# Fitting a minibinder to a YugN family protein

Aromatic rings and charged groups sit side by side at this site on a YugN family protein from Bacillaceae. A binder has to cover the rings, which favor nonpolar company, while leaving the neighboring charges with water or a suitable partner. The candidate here is a 66-residue minibinder with an opening loop and two helices.

Target sequence: MKIEGTNLEGKQLTLIDLDHVMEQLGFVRWAWDYKRATYDYKFEDHKSGHTFYLRVPAVCLKGEIQDEPNESVLELAEPYIGRHLHPHGFDYEFKFPSTILDNAKRKLDSLERQINHLVEA

Starting binder: QPYKRYKFSRAVMDEHQRKTDALEAELAEIGKSMSPEEYEKLYFESLDQFMHQNMKAMKAEAAANQ

Here is the predicted structure of the unmutated complex.
């Protein structure tokens, strides 16, 4: 499920800055190649036993993504949330609990504020 | 399962890149006859899923070799 209204789409920053901000907020750069990355934040709903991931995608505009953060420039794309399926896969059509969606939006608001502070400084 | 940052060899990453590039090129070709909305859905469902699945497999293989 795509999460609209976050104002993250189109923001540009270096991999050094992005990895730093994401790590501070508890995101992990999970899936990546030289051209793109996805940052994951895990939500565990102990009431239902479901695991959800908030995913923030980024596309490399300049340079090359590497394991070590570098001066490559990434552009954020629209965030989305999915339910983890065992043994593999994600359900993006799930009817997500409002508490999970609200928590995801708060996390994304924190991310936007941190990025804006970096750009404005 | 806690997240672990894995270091992959250049050869492993080059193969991963080759696969994602090949899929992206195929999706772009298929997408030429689609609306922007249809293409966005195709791209999302195909490339995102492949990248996460292939990265999971790469991490599993790296863990087995430690």
């Amino acid at each position: 499920m795509k999460i609209e209204g976050t104002n993250l789409e189109g923001k540009q920053l270096t991999l050094i800055d992005l990895d730093h901000v994401m790590e501070q907020l508890g995101f992990v750069r999970w899936a990546w190649d030289y051209k793109r990355a996805t940052y994951d934040y895990k939500f565990e709903d102990h009431k239902s036993g479901h695991t959800f991931y908030l995913r923030v995608p980024a596309v490399c505009l300049k340079g090359e993504i590497q394991d070590e953060p570098n001066e490559s420039v990434l552009e954020l794309a629209e965030p989305y949330i999915g339910r983890h399926l065992h043994p593999h896969g994600f359900d993006y059509e799930f009817k997500f609990p409002s508490t999970i969606l609200d928590n995801a939006k708060r996390k994304l608001d924190s991310l936007e504020r941190q990025i804006n502070h970096l750009v404005e400084a | 399962q806690p997240y672990k940052r894995y270091k992959f060899s250049r050869a492993v990453m080059d193969e991963h890149q080759r696969k994602t590039d090949a899929l992206e090129a195929e999706l772009a070709e298929i997408g030429k006859s689609m609306s922007p909305e249809e293409y966005e859905k195709l791209y999302f469902e195909s490339l995102d899923q492949f990248m996460h699945q292939n990265m999971k497999a790469m991490k599993a293989e790296a863990a087995a070799n430690q």

All structures and binding outcomes here are computed, and none has been measured. Each design adds mutations to the parent, meaning the best binder so far. Mutated residues always belong to the binder.

Design 1. With tryptophan in place of Arg10 and serine in place of Thr20, predicted affinity falls sharply. In the parent's first helix, Arg10 grazes the target's Tyr34, Glu64 and Gln66, while Thr20 hydrogen-bonds to its Asp33. A bulky, uncharged ring may suit that polar edge poorly, but the variant has no reliable pose to check this against.

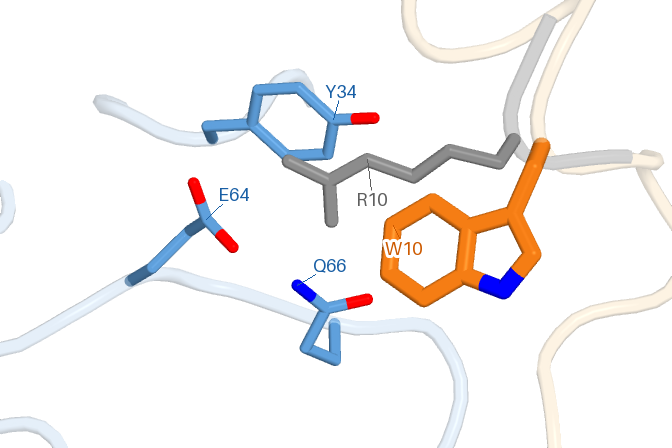
Tryptophan in place of Arg10, overlaid on the parent's pose near target Tyr34, Glu64 and Gln66, with the old side chain gray, the new one orange and target residues blue. These views use one predicted model apiece and draw its polar contacts as dashes; the discussion ignores those that don't recur across predictions.

Design 2. Phenylalanine replaces both Tyr3 and Tyr6, and predicted binding stays about level. Both sit in the opening loop. Position 3 loses its contact with the target's Val28, and position 6 still only brushes its Asp67. Neither hydroxyl seems essential, and the parent stays.

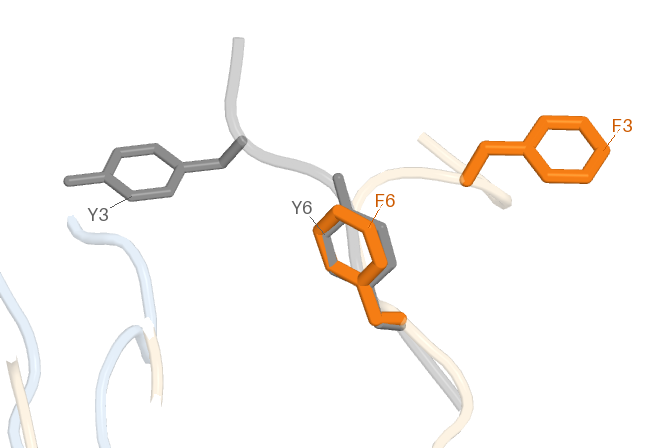
Phenylalanine in place of Tyr3 and Tyr6, with the old binder overlaid on the new pose and no target residue close enough to draw.

Design 3. Carrying glutamate in place of Gln17 and proline in place of Asp21, the binder is expected to attach far less firmly. The parent's Gln17 hydrogen-bonds to the target's Asp33 and Tyr34 backbone, and Asp21 forms a salt bridge with its Lys35. No dependable pose emerges. Glutamate could repel Asp33, while proline removes a charge and could distort the first helix.

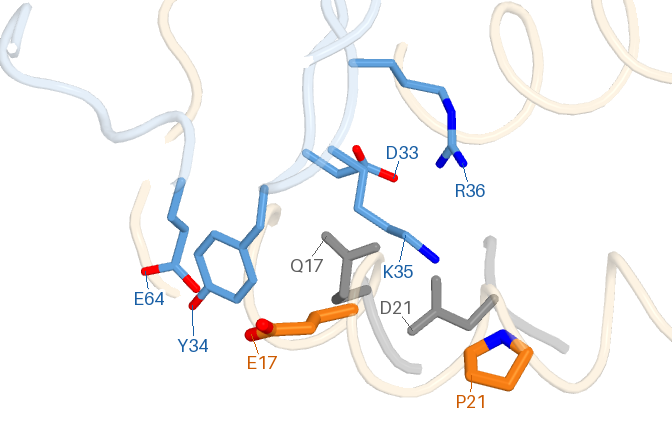
Glutamate in place of Gln17 and proline in place of Asp21, overlaid on the parent's pose near target Asp33, Tyr34 and Lys35.

Design 4. With tyrosine in place of Arg5 and methionine in place of His52, the binder appears to match the parent in predicted binding. The loop gives up a salt bridge to the target's Asp67. On the second helix, Met52 lies against the target's Arg55 and Phe90, whereas histidine hydrogen-bonded to Arg55 and touched Trp30, Ala31 and Thr38. New nonpolar contact may offset the losses, but the parent is kept.

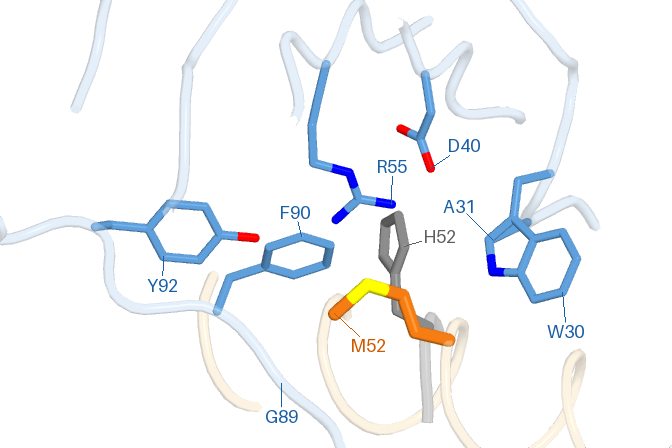
Methionine in place of His52, near target Trp30, Ala31, Arg55 and Phe90.

Design 5. Carrying leucine in place of Gln1 and phenylalanine in place of Tyr3, the modelled complex appears about as stable as the parent's. Position 1 has no lasting contact either way. Phe3 now reaches the target's Glu23 and Arg29 as well as Val28, without an evident benefit.

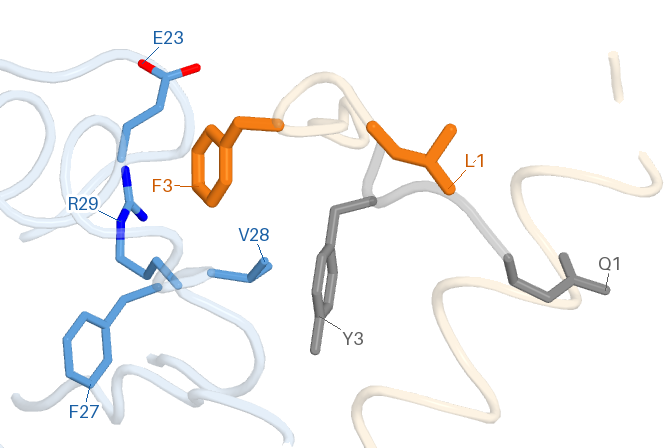
Phenylalanine in place of Tyr3 and leucine in place of Gln1, with the old binder overlaid on the new pose near target Glu23, Val28 and Arg29.

Design 6. For predicted binding, phenylalanine in place of Gln17 with aspartate in place of Met51 is strongly detrimental. The parent's Met51, on the second helix, rests against the target's Ala31, Trp32, Asp33 and Arg36. The variant cannot be placed with confidence. Aspartate would probably bury a negative charge near Asp33, and phenylalanine cannot supply Gln17's hydrogen bonds.

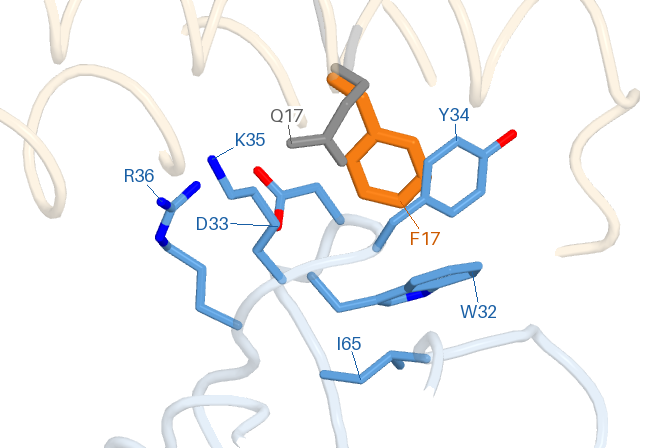
Phenylalanine in place of Gln17, overlaid on the parent's pose near target Asp33, Tyr34 and Lys35.

Design 7. With aspartate in place of Glu24 and glutamine in place of Glu40, predicted affinity stays put. The shorter acid on the first helix keeps a salt bridge to the target's Arg36 but loses the one to Lys35. On the second helix, Gln40 trades a salt bridge with the target's Lys2 for a hydrogen bond and removes a like charge near its Glu78. These changes may cancel.

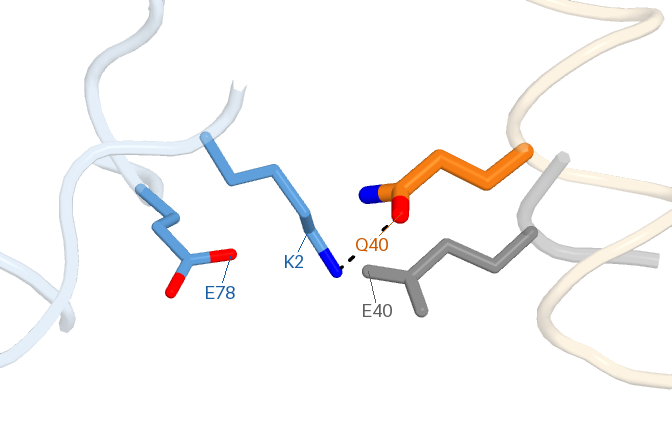
Glutamine in place of Glu40, near target Lys2 and Glu78.

Design 8. Glutamine replaces Arg5 and alanine replaces Lys59, and computed binding shows no clear shift. Position 5 lets go of the target's Asp67, and position 59 loses its hydrogen bond to the backbone of the target's Trp30. The binder's Lys7 and Met55 pick up contacts with those same residues, which may compensate.

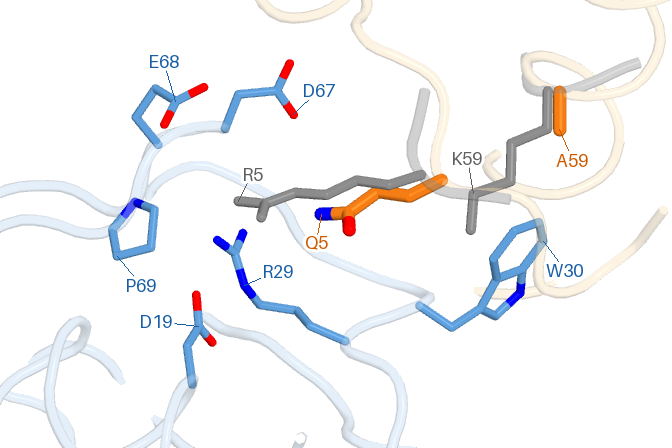
Glutamine in place of Arg5 and alanine in place of Lys59, near target Trp30 and Asp67.

Design 9. Carrying phenylalanine in place of Arg10 and tyrosine in place of Glu40, the binder is predicted to hold much less firmly. No trustworthy pose results. Both mutations put rings where charges were, removing the acid that paired with the target's Lys2 and the base near its Glu64. Position 40 accepted glutamine earlier, so suspicion leans toward position 10, though neither change is tested alone.

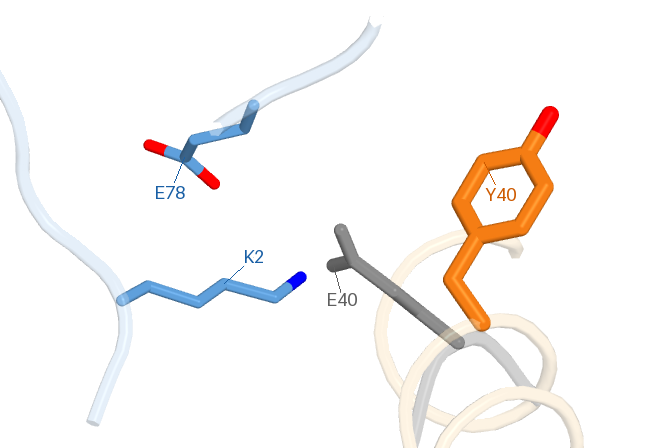
Tyrosine in place of Glu40, overlaid on the parent's pose near target Lys2 and Glu78.

Design 10. With phenylalanine in place of Tyr3 and methionine in place of Lys7, modelled binding matches the parent's. Phe3 settles into a broad patch including the target's Met22, Phe27, Val28 and Tyr39, while position 7 still skims its Asp67. Phe3 has sat differently each time with the same outcome, suggesting a mobile loop tip. The starting binder remains the parent.

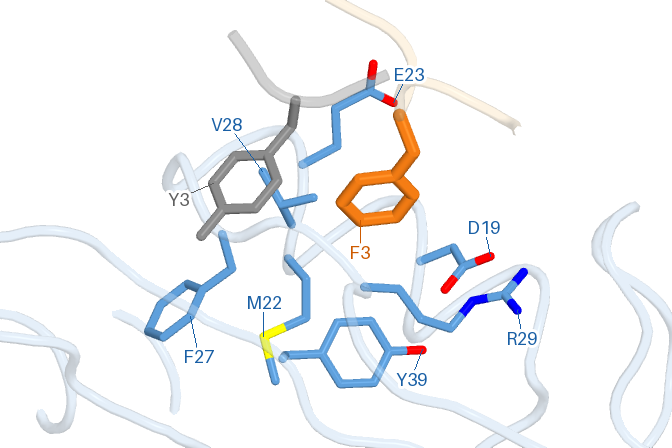
Phenylalanine in place of Tyr3, with the old binder overlaid on the new pose near target Met22, Phe27, Val28 and Tyr39.

Design 11. Carrying leucine in place of Met51 and glutamate in place of Ala63, the predicted complex appears more stable than the parent's. Leucine meets the same target residues as methionine: Ala31, Trp32, Asp33 and Arg36. Its branched, less flexible side chain may fit them at a lower cost in lost motion. Glu63 has no lasting target contact, but could help indirectly. This design becomes the parent.

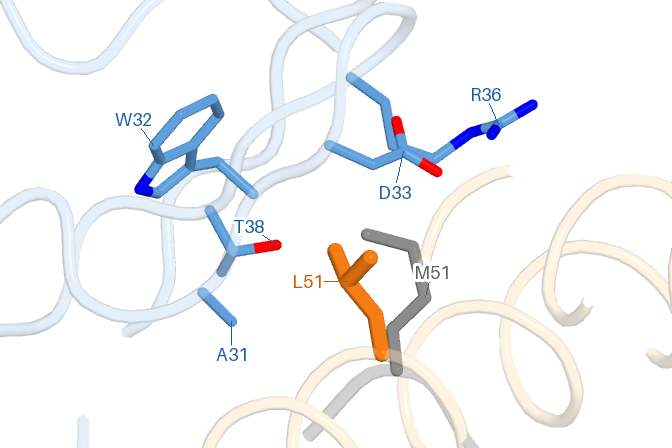
Leucine in place of Met51, near target Ala31, Trp32, Asp33 and Arg36.

Design 12. For predicted binding, arginine in place of both Lys19 and Leu51 is detrimental. Position 19 stays off the interface. Arg51 hydrogen-bonds to the target's Thr38, but leaves its Ala31 and Trp32 and brings a positive charge close to its Arg36. The binder's Gln17 and Thr20 also lose their hydrogen bonds to the target's Asp33, so the disturbance seems to reach the first helix.

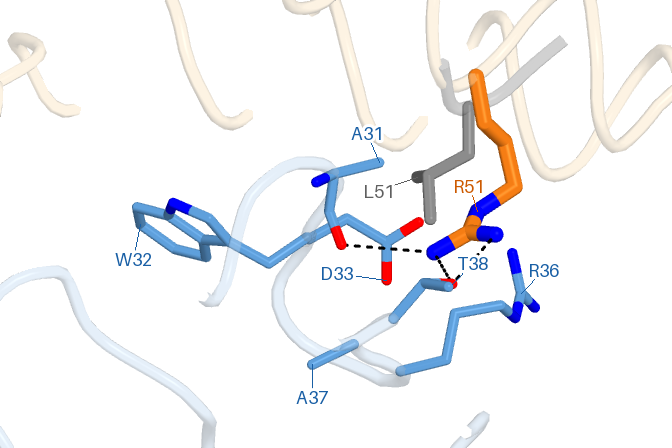
Arginine in place of Leu51, near target Ala31, Trp32, Arg36 and Thr38.

Design 13. With asparagine in place of Arg10 and tyrosine in place of Leu51, predicted affinity drops steeply. In the current parent, Arg10 hydrogen-bonds to the target's Tyr34 and forms a salt bridge with its Glu64; the shorter, neutral asparagine does neither. Tyr51 keeps leucine's neighbors and adds a hydrogen bond to the target's Arg36 backbone, yet the binder's Gln17 loses its bond to Asp33. Both mutations may contribute.

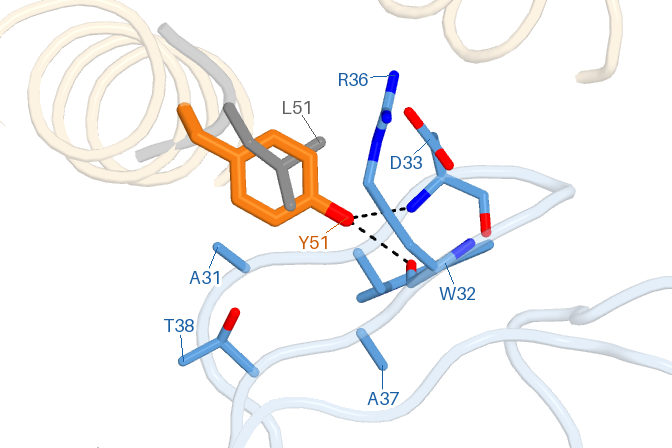
Tyrosine in place of Leu51, near target Trp32, Asp33 and Arg36.

Design 14. Asparagine replaces Tyr6 and tryptophan replaces Leu51, and computed binding moves far downward. Position 6 remains at the fringe of the target's Asp67. Trp51 extends to the target's Ala37 and hydrogen-bonds to its Asp33, while the binder's Gln17 and Thr20 lose their bonds to that acid. The large ring may crowd out the first helix's polar contacts.

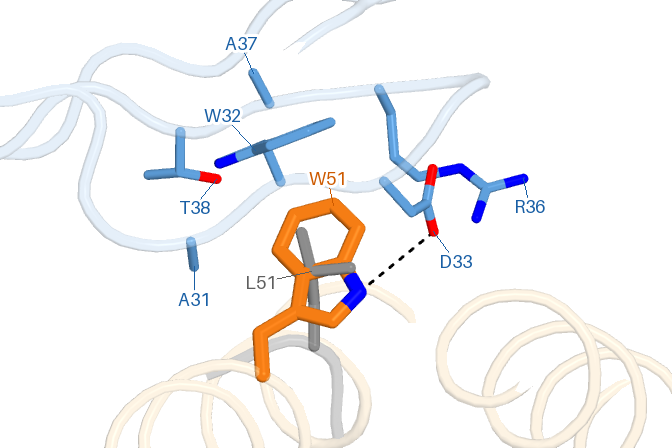
Tryptophan in place of Leu51, near target Trp32, Asp33, Arg36 and Ala37.

Design 15. Carrying methionine in place of Leu51 and arginine in place of Lys59, the binder is expected to attach less firmly. Met51 keeps the same neighbors, and Arg59 keeps the hydrogen bond to the target's Trp30 backbone, so the contacts do not explain the decline. It fits a preference for leucine at 51, although the arginine could also be responsible.

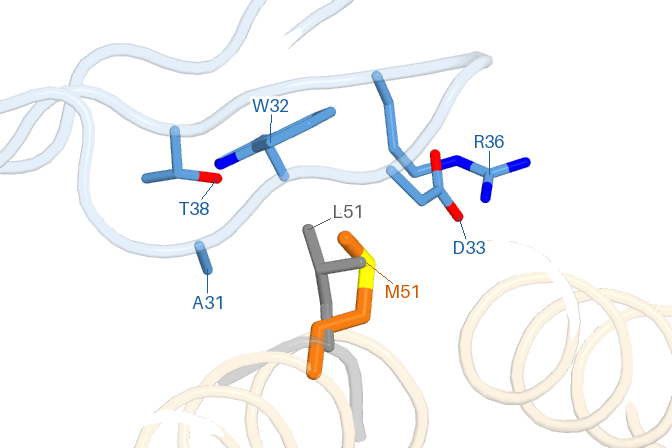
Methionine in place of Leu51, near target Ala31, Trp32, Asp33 and Arg36.

Design 16. With glutamate in place of Asp48 and lysine in place of His52, the binder is predicted to fall well short of the parent. Glu48, on the second helix, preserves the salt bridge to the target's Arg55 and the hydrogen bond to its Tyr80, but approaches its acidic Asp40. Lys52 pairs with Asp40, yet sets a positive charge beside Arg55, where histidine offered a hydrogen bond. Repulsion may outweigh the new pairing, and the binder's Lys59 also loses its bond to the target's Trp30.

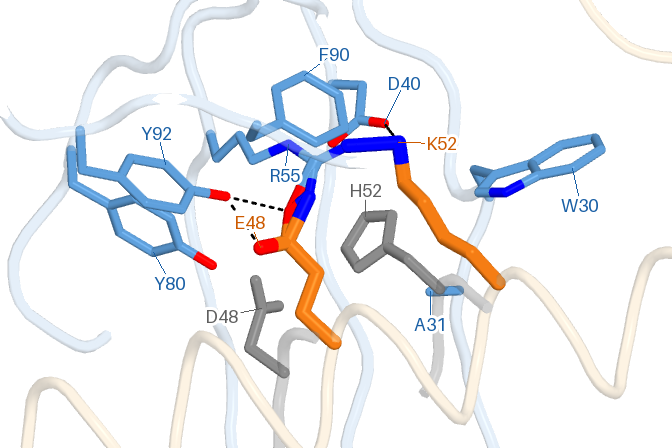
Lysine in place of His52 and glutamate in place of Asp48, near target Asp40, Arg55 and Tyr80.

Design 17. Carrying asparagine in place of Lys7 and methionine in place of Lys56, the modelled complex appears more stable than the parent's. The binder's Asn7 and Tyr6 now make backbone hydrogen bonds to the target's Asp67, while Arg5 gives up its salt bridge there. The loop may be better seated. On the second helix, Met56 only grazes the target's His88, though a nonpolar chain could suit that aromatic neighborhood. Both mutations carry forward.

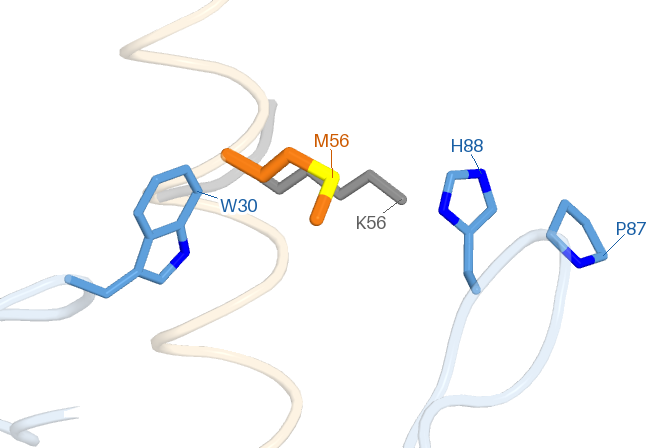
Methionine in place of Lys56, near target Trp30, Pro87 and His88.

Design 18. For predicted binding, arginine in place of Tyr43 with threonine in place of Ser46 is beneficial. The contacts at these second-helix positions do not say why: Arg43 puts a like charge near the target's Arg36, which tyrosine merely brushed, and Thr46 has no lasting partner. Elsewhere, the binder's His52 gains a hydrogen bond to the target's Thr38, while Thr20 loses its bond to Asp33 and Leu47 its contact with Arg36. A small repositioning may be involved. Both mutations are kept.

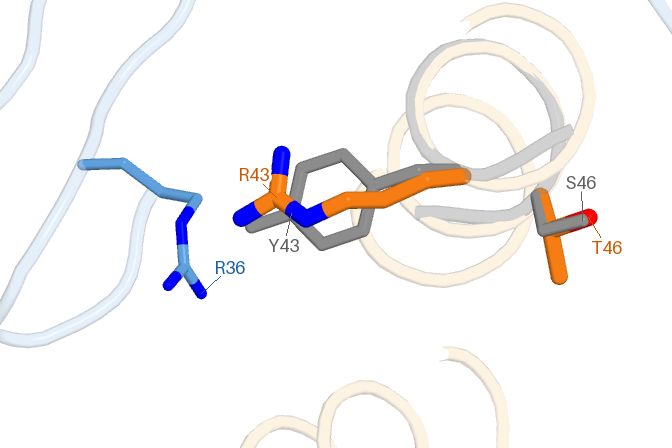
Arginine in place of Tyr43 and threonine in place of Ser46, near target Arg36.

Design 18 is the best overall, with a confidently modelled interface and predicted binding far better than at the start. It carries Asn7, Arg43, Thr46, Leu51, Met56 and Glu63.

Final binder: QPYKRYNFSRAVMDEHQRKTDALEAELAEIGKSMSPEEYEKLRFETLDQFLHQNMMAMKAEAEANQ

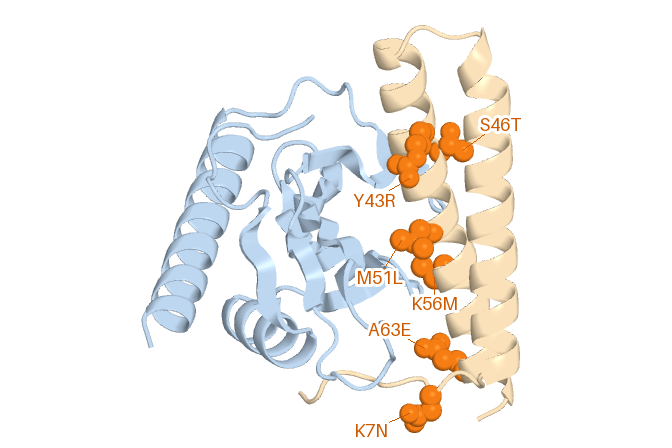
The final complex, with the target pale blue, the binder pale orange and the side chains that differ from the start as orange spheres.

The predictions favor a binder that grips the target from Trp30 to Arg36 with both helices. At binder position 51 they favor a compact nonpolar side chain such as leucine, with Met13, Met55 and Met56 covering nearby target rings. Around that core, they favor keeping the binder's polar partners: Arg10 for the target's Tyr34 and Glu64, Gln17 for its Asp33, Asp21 for its Lys35, and Asp48 with an uncharged residue at 52 for its Arg55. Backbone hydrogen bonds to the target's Asp67 also appear welcome, while loop positions 1, 3 and 5 tolerate the changes tried.

The predictions disfavor charges or large rings at 51, replacing Arg10 or Gln17, proline in the first helix, and lysine at 52 alongside glutamate at 48. Because mutations came in pairs, each single-position preference is an inference. Across several designs, a new contact brings no predicted gain when the hydrogen bonds around the target's Asp33 are lost as position 51 grows bulkier.